Antibody Fv designs against an Aminobacter DnaJ-class chaperone

The target is a DnaJ-class molecular chaperone from Aminobacter, possibly a single domain of it: MTGTALYEVLGVGRNATPDEINNAYVEKVSNLPNCGISGLIVKVFGLKYHFDYAYSVLGNASKRSLYDAEPDKFDSATPNYLGF

The starting Fv, with heavy (HC) and light (LC) chains each numbered sequentially: VH: DVQLQESGPSLVKPSQTLSLTCSVTGDSVTDFGSSWIRKFPGNRLEYMGYVFADGITDYNPSLKSRISITRDTSKNQYYLDLNSVTTEDTATYYCANLWIDYWGQGTLVTVSA VL: DIVLTQSPATLSVTPGNSVSLSCRASQSVVINLHWYQQKSHESPRLLIKYGSHRASGIPSRFRGRGRGTRFRLSINSVETEDFGMYFCQQDFLDLWTFGGGTKLEIK

Modelled complex:
């Protein structure tokens, strides 16, 4: 299994089907800790963004193909940790 | 229970800076940061941006050249400054926690000559 | 930007009846769609997180469903305290946006 960053963010293999990628994303986001009154989460705020970005690429067939061909273009354009 | 309370002038002249304070009492829901949202006449809501407790900020791109969100942890307060206002900045301004699940009561700011 | 379109703009209902409010996203937000209630002279209150999860203290008559681009908020047996504005909000990726709102009013 080649470890490219976006597949690792979602915890799936490089050959994952679109359904497996969708299910992995939904599971990651659904299991984020509660960030309400008792939450302690600059880290969770950043994790949500990283899950969203990974899915925005891997959940789109055209972008996924571009990522698989040239992953460094996506790695070098790593989005802001804070999510804007 | 958490109380967030916006305060500041209700009338600001065009070209001036709109400055608001968010005061937090009770639970520490904003210990890690705060967000600002505004509601225009006609019920349109706009997310403006946030500040983390450590001072890191990010802003709505449409406001980025004019906005500043800051904090004073010793006073348990967060601040919104919006520069160079026009009548289109007339809105009810809310402060909230980072995730915007707890909101203050809101304060109406009118921008008028 | 992801545009959220709420319909109808106004919904008139007799208390005791049930209603369904619609929110449509211009592109998929997966499950990242949340519902808020705002009564007159009050701040917004979170009702539903992630399409279907009721926030703490929200009565079971409020139910959310949907994924992707089409979401609905149902209110079974509307009560008099339920009248007011309802907004959807999305937080998928970069810019968080809100729908234009649905006003729920007494028929």
């Amino acid at each position: 299994m080649t470890g490219t960053a976006l597949y690792e963010v979602l915890g799936v293999g490089r050959n994952a089907t679109p359904d497996e990628i969708n299910n992995a994303y939904v599971e990651k986001v659904s299991n984020l800790p509660n960030c309400g009154i008792s939450g302690l989460i600059v880290k969770v705020f950043g994790l949500k963004y990283h899950f969203d970005y990974a899915y925005s690429v891997l959940g789109n067939a055209s972008k996924r193909s571009l990522y698989d061909a040239e992953p460094d273009k996506f790695d070098s354009a790593t989005p802001n940790y804070l999510g804007f | 229970d958490v109380q967030l309370q916006e305060s500041g002038p209700s009338l600001v002249k065009p070209s001036q800076t709109l400055s608001l304070t968010c005061s937090v009492t009770g639970d520490s829901v904003t210990d890690f940061g705060s967000s600002w949202i505004r509601k225009f006449p006609g019920n349109r809501l706009e997310y403006m941006g946030y500040v983390f407790a450590d001072g890191i900020t990010d802003y709505n791109p449409s406001l980025k050249s004019r906005i500043s969100i800051t904090r004073d942890t010793s006073k348990n307060q967060y601040y919104l400054d919006l520069n160079s206002v026009t009548t289109e900045d007339t809105a009810t301004y809310y402060c909230a926690n980072l995730w915007i699940d707890y909101w203050g009561q809101g304060t109406l700011v009118t921008v008028s000559a | 930007d992801i545009v959220l379109t709420q319909s109808p703009a106004t919904l008139s209902v007799t208390p005791g009846n049930s209603v369904s409010l619609s929110c449509r996203a211009s592109q998929s937000v997966v499950i990242n769609l949340h519902w808020y209630q705002q009564k007159s002279h009050e701040s917004p209150r979170l009702l539903i997180k992630y399409g279907s999860h009721r926030a703490s203290g929200i009565p079971s008559r409020f139910r959310g469903r949907g994924r992707g681009t089409r979401f609905r908020l149902s209110i079974n047996s509307v009560e008099t305290e339920d009248f007011g504005m309802y907004f959807c909000q999305q937080d998928f990726l970069d810019l968080w946006t809100f729908g234009g709102g649905t006003k729920l009013e007494i028929k």

All structures and effects described here are computed, and none rests on a binding measurement.

The first design is HC W99L with LC V30I/L93E. HC W99 packs against target I41, V44 and F45, LC V30 against target Y25 and Y55, and LC L93 against target D52 and Y53, with a backbone hydrogen bond to D52. The binder is predicted to hold the target far less firmly, and no reliable pose emerges. Leucine probably covers less of the hydrophobic patch than tryptophan, and glutamate may repel D52, but the effects cannot be separated.

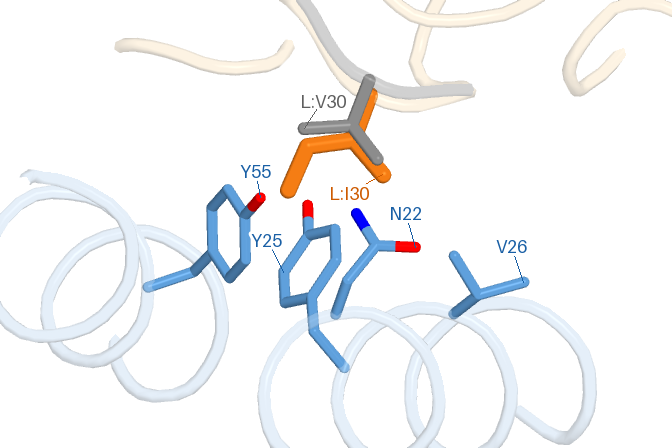
LC V30I overlaid on the parent pose near target Y25, V26 and Y55, with the old side chain gray, the new one orange and target residues blue. The close-ups each come from a single predicted structure, whose polar contacts are dashed; some don't hold up in repeat predictions, and the text doesn't count them.

LC I31L/L93S/W96F changes the residues lying on target V26 and V29 (I31), D52 and Y53 (L93), and F45 (W96). The combination sharply reduces predicted binding and leaves the pose uncertain. Serine and phenylalanine are smaller than the residues they replace, so lost packing is a plausible cause.

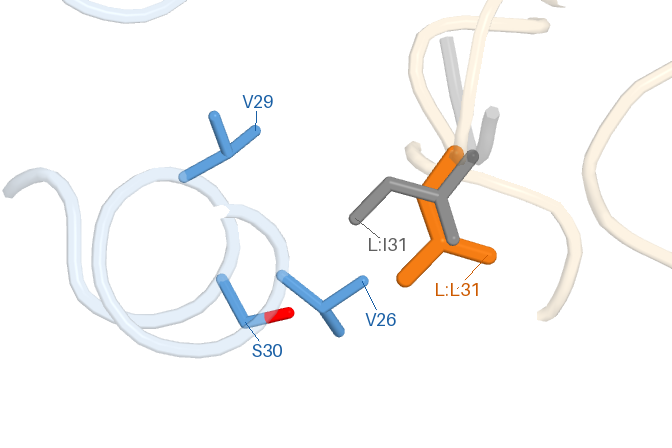
LC I31L overlaid on the parent pose beside target V26, V29 and S30.

HC D27G comes with LC F92L. HC D27 only grazes target I37, while LC F92 packs against target Y25, D52 and S56. The pair is expected to make the Fv bind much worse, with no dependable placement on the target. Leucine may not fill the space of the ring, though glycine could also loosen CDR-H1.

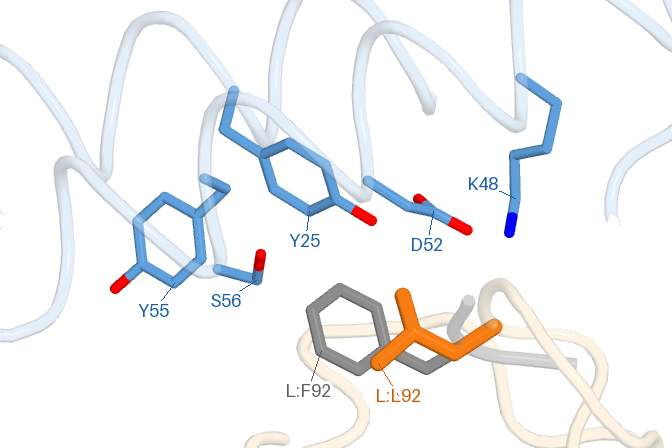
LC F92L overlaid on the parent pose among target Y25, D52 and S56.

HC D58E with LC D94P alters two peripheral residues, which brush target G83 and Y49 respectively. The modelled hold is far weaker and the pose unresolved. Such light contacts do not explain the loss, although proline might distort the CDR-L3 backbone next to L93.

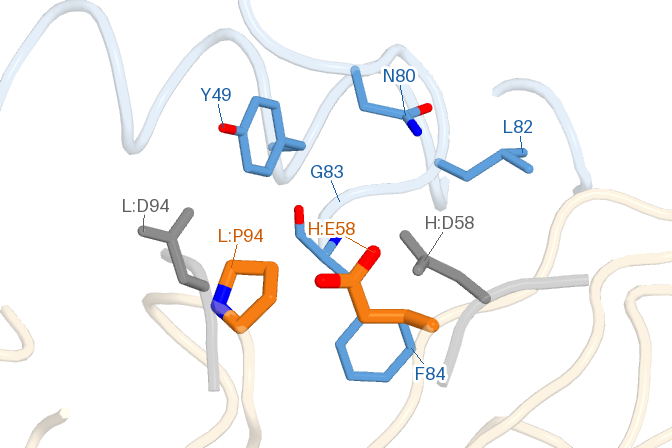
HC D58E and LC D94P overlaid on the parent pose near target Y49, L82 and G83.

In HC Y102F with LC V30A, the old tyrosine rests on target I37 and the old valine on target Y25 and Y55. Predicted binding is essentially unaltered, and the starting Fv remains the parent. LC A30 still reaches both tyrosines. HC F102 loses steady contact, while HC F32 picks up target I37 and LC D94 packs on target Y49, which may compensate.

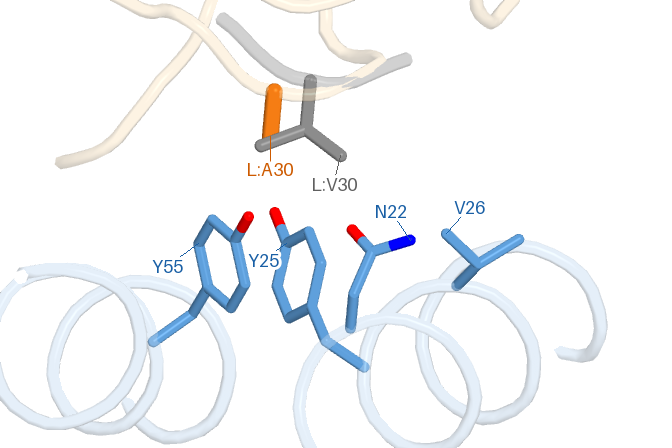
LC V30A beside target Y25 and Y55.

LC F92R/L93Y replaces the neighbouring CDR-L3 residues that cover target Y25, D52, Y53 and S56. The Fv is predicted to bind much worse, and its pose is unreliable. Arginine could in principle pair with D52, but this helical face may need close nonpolar packing, and tyrosine may be too bulky at LC 93.

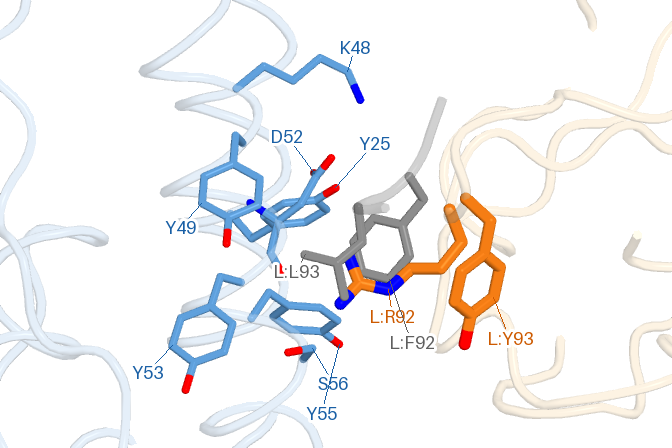
LC F92R/L93Y with target Y25, D52, Y53 and S56.

LC N32W/F92K removes an asparagine that hydrogen-bonds to target Y25 and K48, along with the ring on target Y25, D52 and S56. The computed hold is far weaker, with no credible pose. Tryptophan probably crowds a polar site, and lysine brings a positive charge near target K48 in place of a flat packing surface.

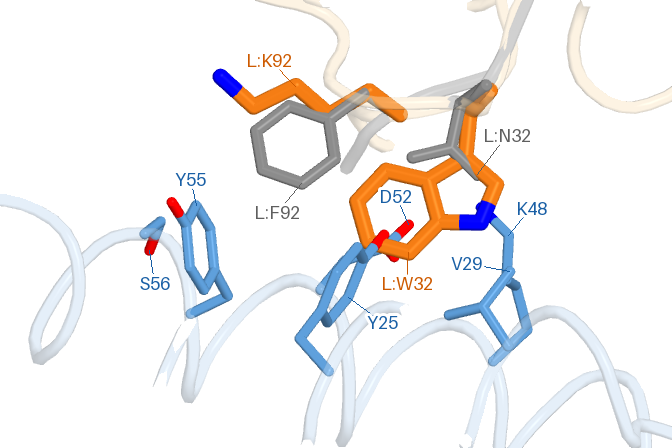
LC N32W/F92K overlaid on the parent pose near target Y25, K48 and D52.

HC D31I is paired with LC Y50T. HC D31 has no stable target contact, and LC Y50 packs on target V29. Together the substitutions boost predicted binding, and this design becomes the parent. Neither new residue touches the target consistently, though LC F92 gains target Y55. The contacts leave the improvement largely unexplained, but they suggest that the tyrosine on V29 is dispensable.

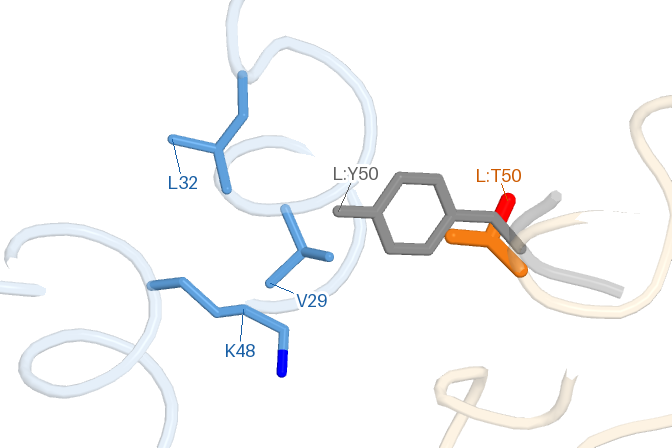
LC Y50T near target V29, L32 and K48.

HC F52W with LC L93E changes a ring on target V42 and F45 and a leucine that now packs on target Y49, D52 and Y53. This Fv is expected to bind far worse than the parent and has no well-defined pose. Glutamate again lands by the acidic D52, though an oversized tryptophan could be equally responsible.

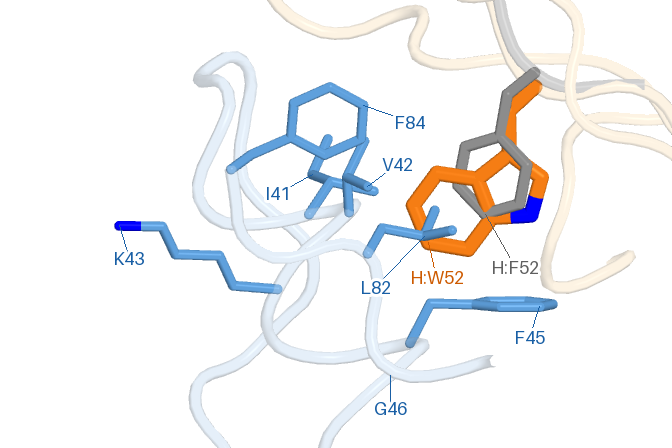
HC F52W overlaid on the parent pose near target V42 and F45.

The next design is HC L98V with LC N32S/F92Y. HC L98 packs on target F45, LC N32 bonds to target Y25 and K48, and LC F92 lies on target D52, Y55 and S56. The binder is predicted to hold about as firmly as the parent, which is retained. HC V98 hardly reaches F45, and LC S32 keeps only the K48 bond. LC Y92 packs on D52 and hydrogen-bonds to its backbone, so gains and losses may cancel.

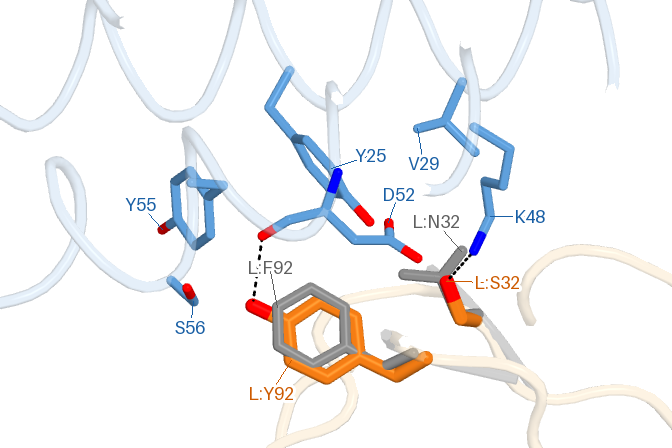
LC N32S/F92Y near target Y25, K48 and D52.

HC G33A with LC F92Y combines a position lacking steady target contact with the ring on target D52, Y55 and S56. The pair boosts predicted binding and is carried forward. LC Y92 packs on D52 and hydrogen-bonds to the backbone of S56, which LC L93 now also touches. Tyrosine plausibly suits this partly polar spot by keeping the ring and adding a hydroxyl. HC A33 makes no lasting contact but may stiffen its loop, so either substitution could account for the gain.

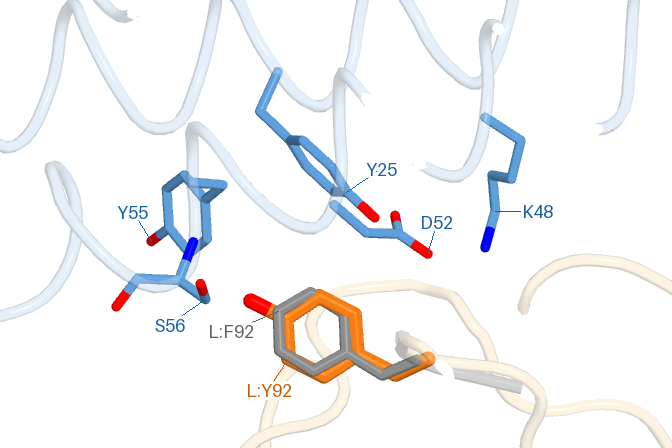
LC F92Y beside target D52, Y55 and S56.

LC L93V/D94A shortens a leucine on target D52, Y53 and S56 and an aspartate that skims target Y49. Modelled binding is much worse, and no trustworthy pose is found. Valine branches close to the backbone and may lack the necessary reach. Every design so far that replaces LC L93 fares very poorly, although none changes it alone.

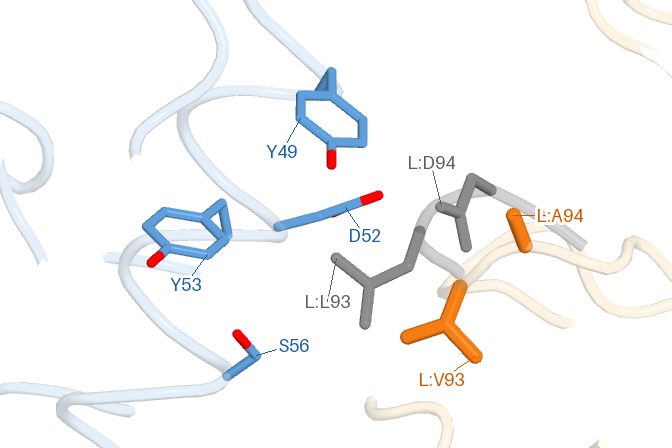
LC L93V/D94A overlaid on the parent pose near target Y49, D52, Y53 and S56.

In LC N32S/G51S/L95N, only N32 starts with steady contacts, its hydrogen bonds to target Y25 and K48. The binder is predicted to hold the target more firmly and becomes the parent. LC S32 keeps the K48 bond, LC S51 and N95 make no regular contact, and LC L93 loses target S56. The contacts do not account for the gain, which may reflect loop conformation, but the bond to Y25 appears unnecessary.

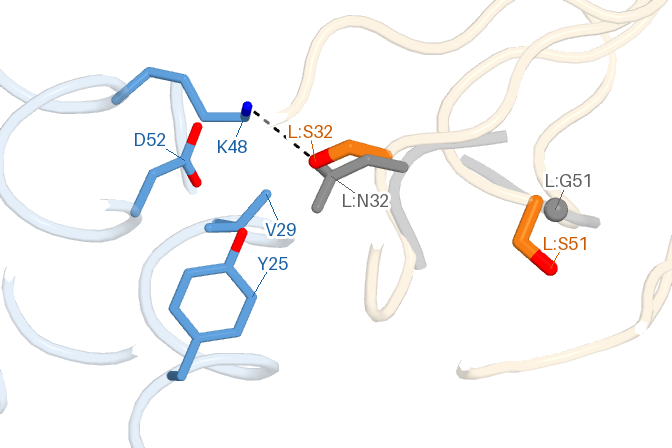
LC N32S/G51S near target Y25, V29 and K48.

HC L98V is combined with LC A55D. HC L98 now packs on both target I41 and F45, while LC A55 has no steady contact. The pair reduces predicted binding and is not kept. HC V98 retains F45 but loses I41, LC D55 makes no stable contact, and HC I31 gains target G39. The shorter valine probably leaves the hydrophobic patch underpacked.

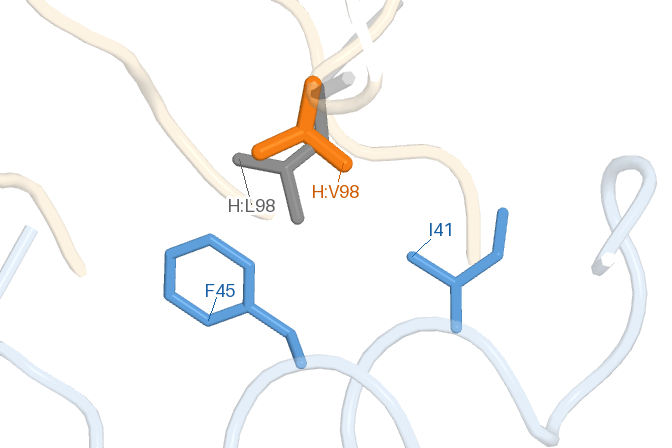
HC L98V beside target I41 and F45.

HC T57L/L98V changes the same leucine on target I41 and F45, together with a threonine that has no consistent contact. The Fv is again expected to bind worse, and the parent stays. The I41 contact is lost as before, HC I31 touches target G39, and HC L57 adds no contact. The same result with a different partner points to L98V, although its earlier combination with LC N32S/F92Y is neutral.

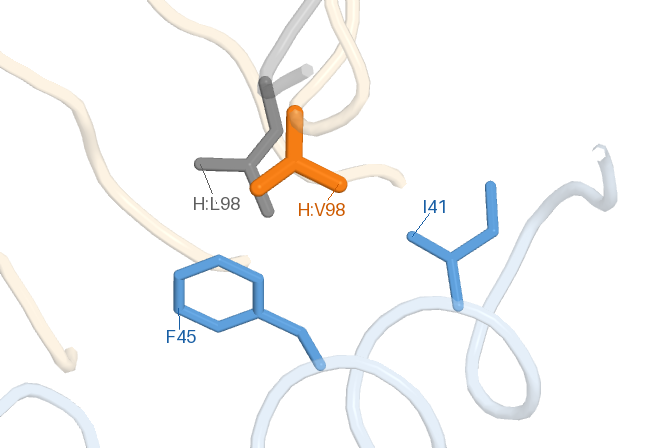
HC L98V with target I41 and F45, in the design containing HC T57L.

The best design carries HC D31I/G33A and LC N32S/Y50T/G51S/F92Y/L95N. It is predicted to bind far better than the starting Fv, with a confidently modelled interface.

Its sequence is: VH: DVQLQESGPSLVKPSQTLSLTCSVTGDSVTIFASSWIRKFPGNRLEYMGYVFADGITDYNPSLKSRISITRDTSKNQYYLDLNSVTTEDTATYYCANLWIDYWGQGTLVTVSA VL: DIVLTQSPATLSVTPGNSVSLSCRASQSVVISLHWYQQKSHESPRLLIKTSSHRASGIPSRFRGRGRGTRFRLSINSVETEDFGMYFCQQDYLDNWTFGGGTKLEIK

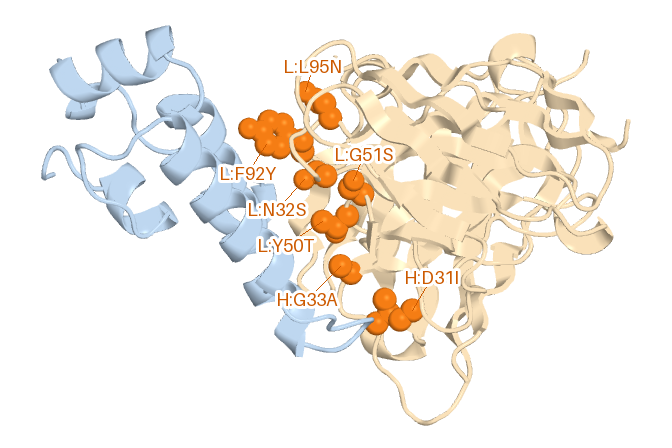
The final complex, with the target pale blue, the binder pale orange and side chains that differ from the start shown as orange spheres.

The predictions favor large hydrophobic side chains over target I41, V42, V44 and F45, supplied by HC Y50, F52, L98 and W99 and LC W96. At the edges, HC V29, I31 and Y102 help cover target I37, and LC V30 and I31 cover target Y25, V26, V29 and Y55. Target K48 takes polar partners, a salt bridge from LC D91 and a hydrogen bond from serine or asparagine at LC 32, while LC R67 bonds to target N22. Around target D52, the preferred arrangement is an aromatic ring at LC 92, tyrosine in the best design, beside a leucine at LC 93 that packs on target Y49 and Y53 and bonds to D52 through its backbone.

Because substitutions are tested in groups, the cautions are inferences. The predictions disfavor replacing LC L93, placing leucine or a basic residue at LC 92, tryptophan at LC 32 or HC 52, proline at LC 94, and shrinking HC L98, HC W99 or LC W96. Positions with little direct contact are worth varying, since every design with a predicted gain changes at least one.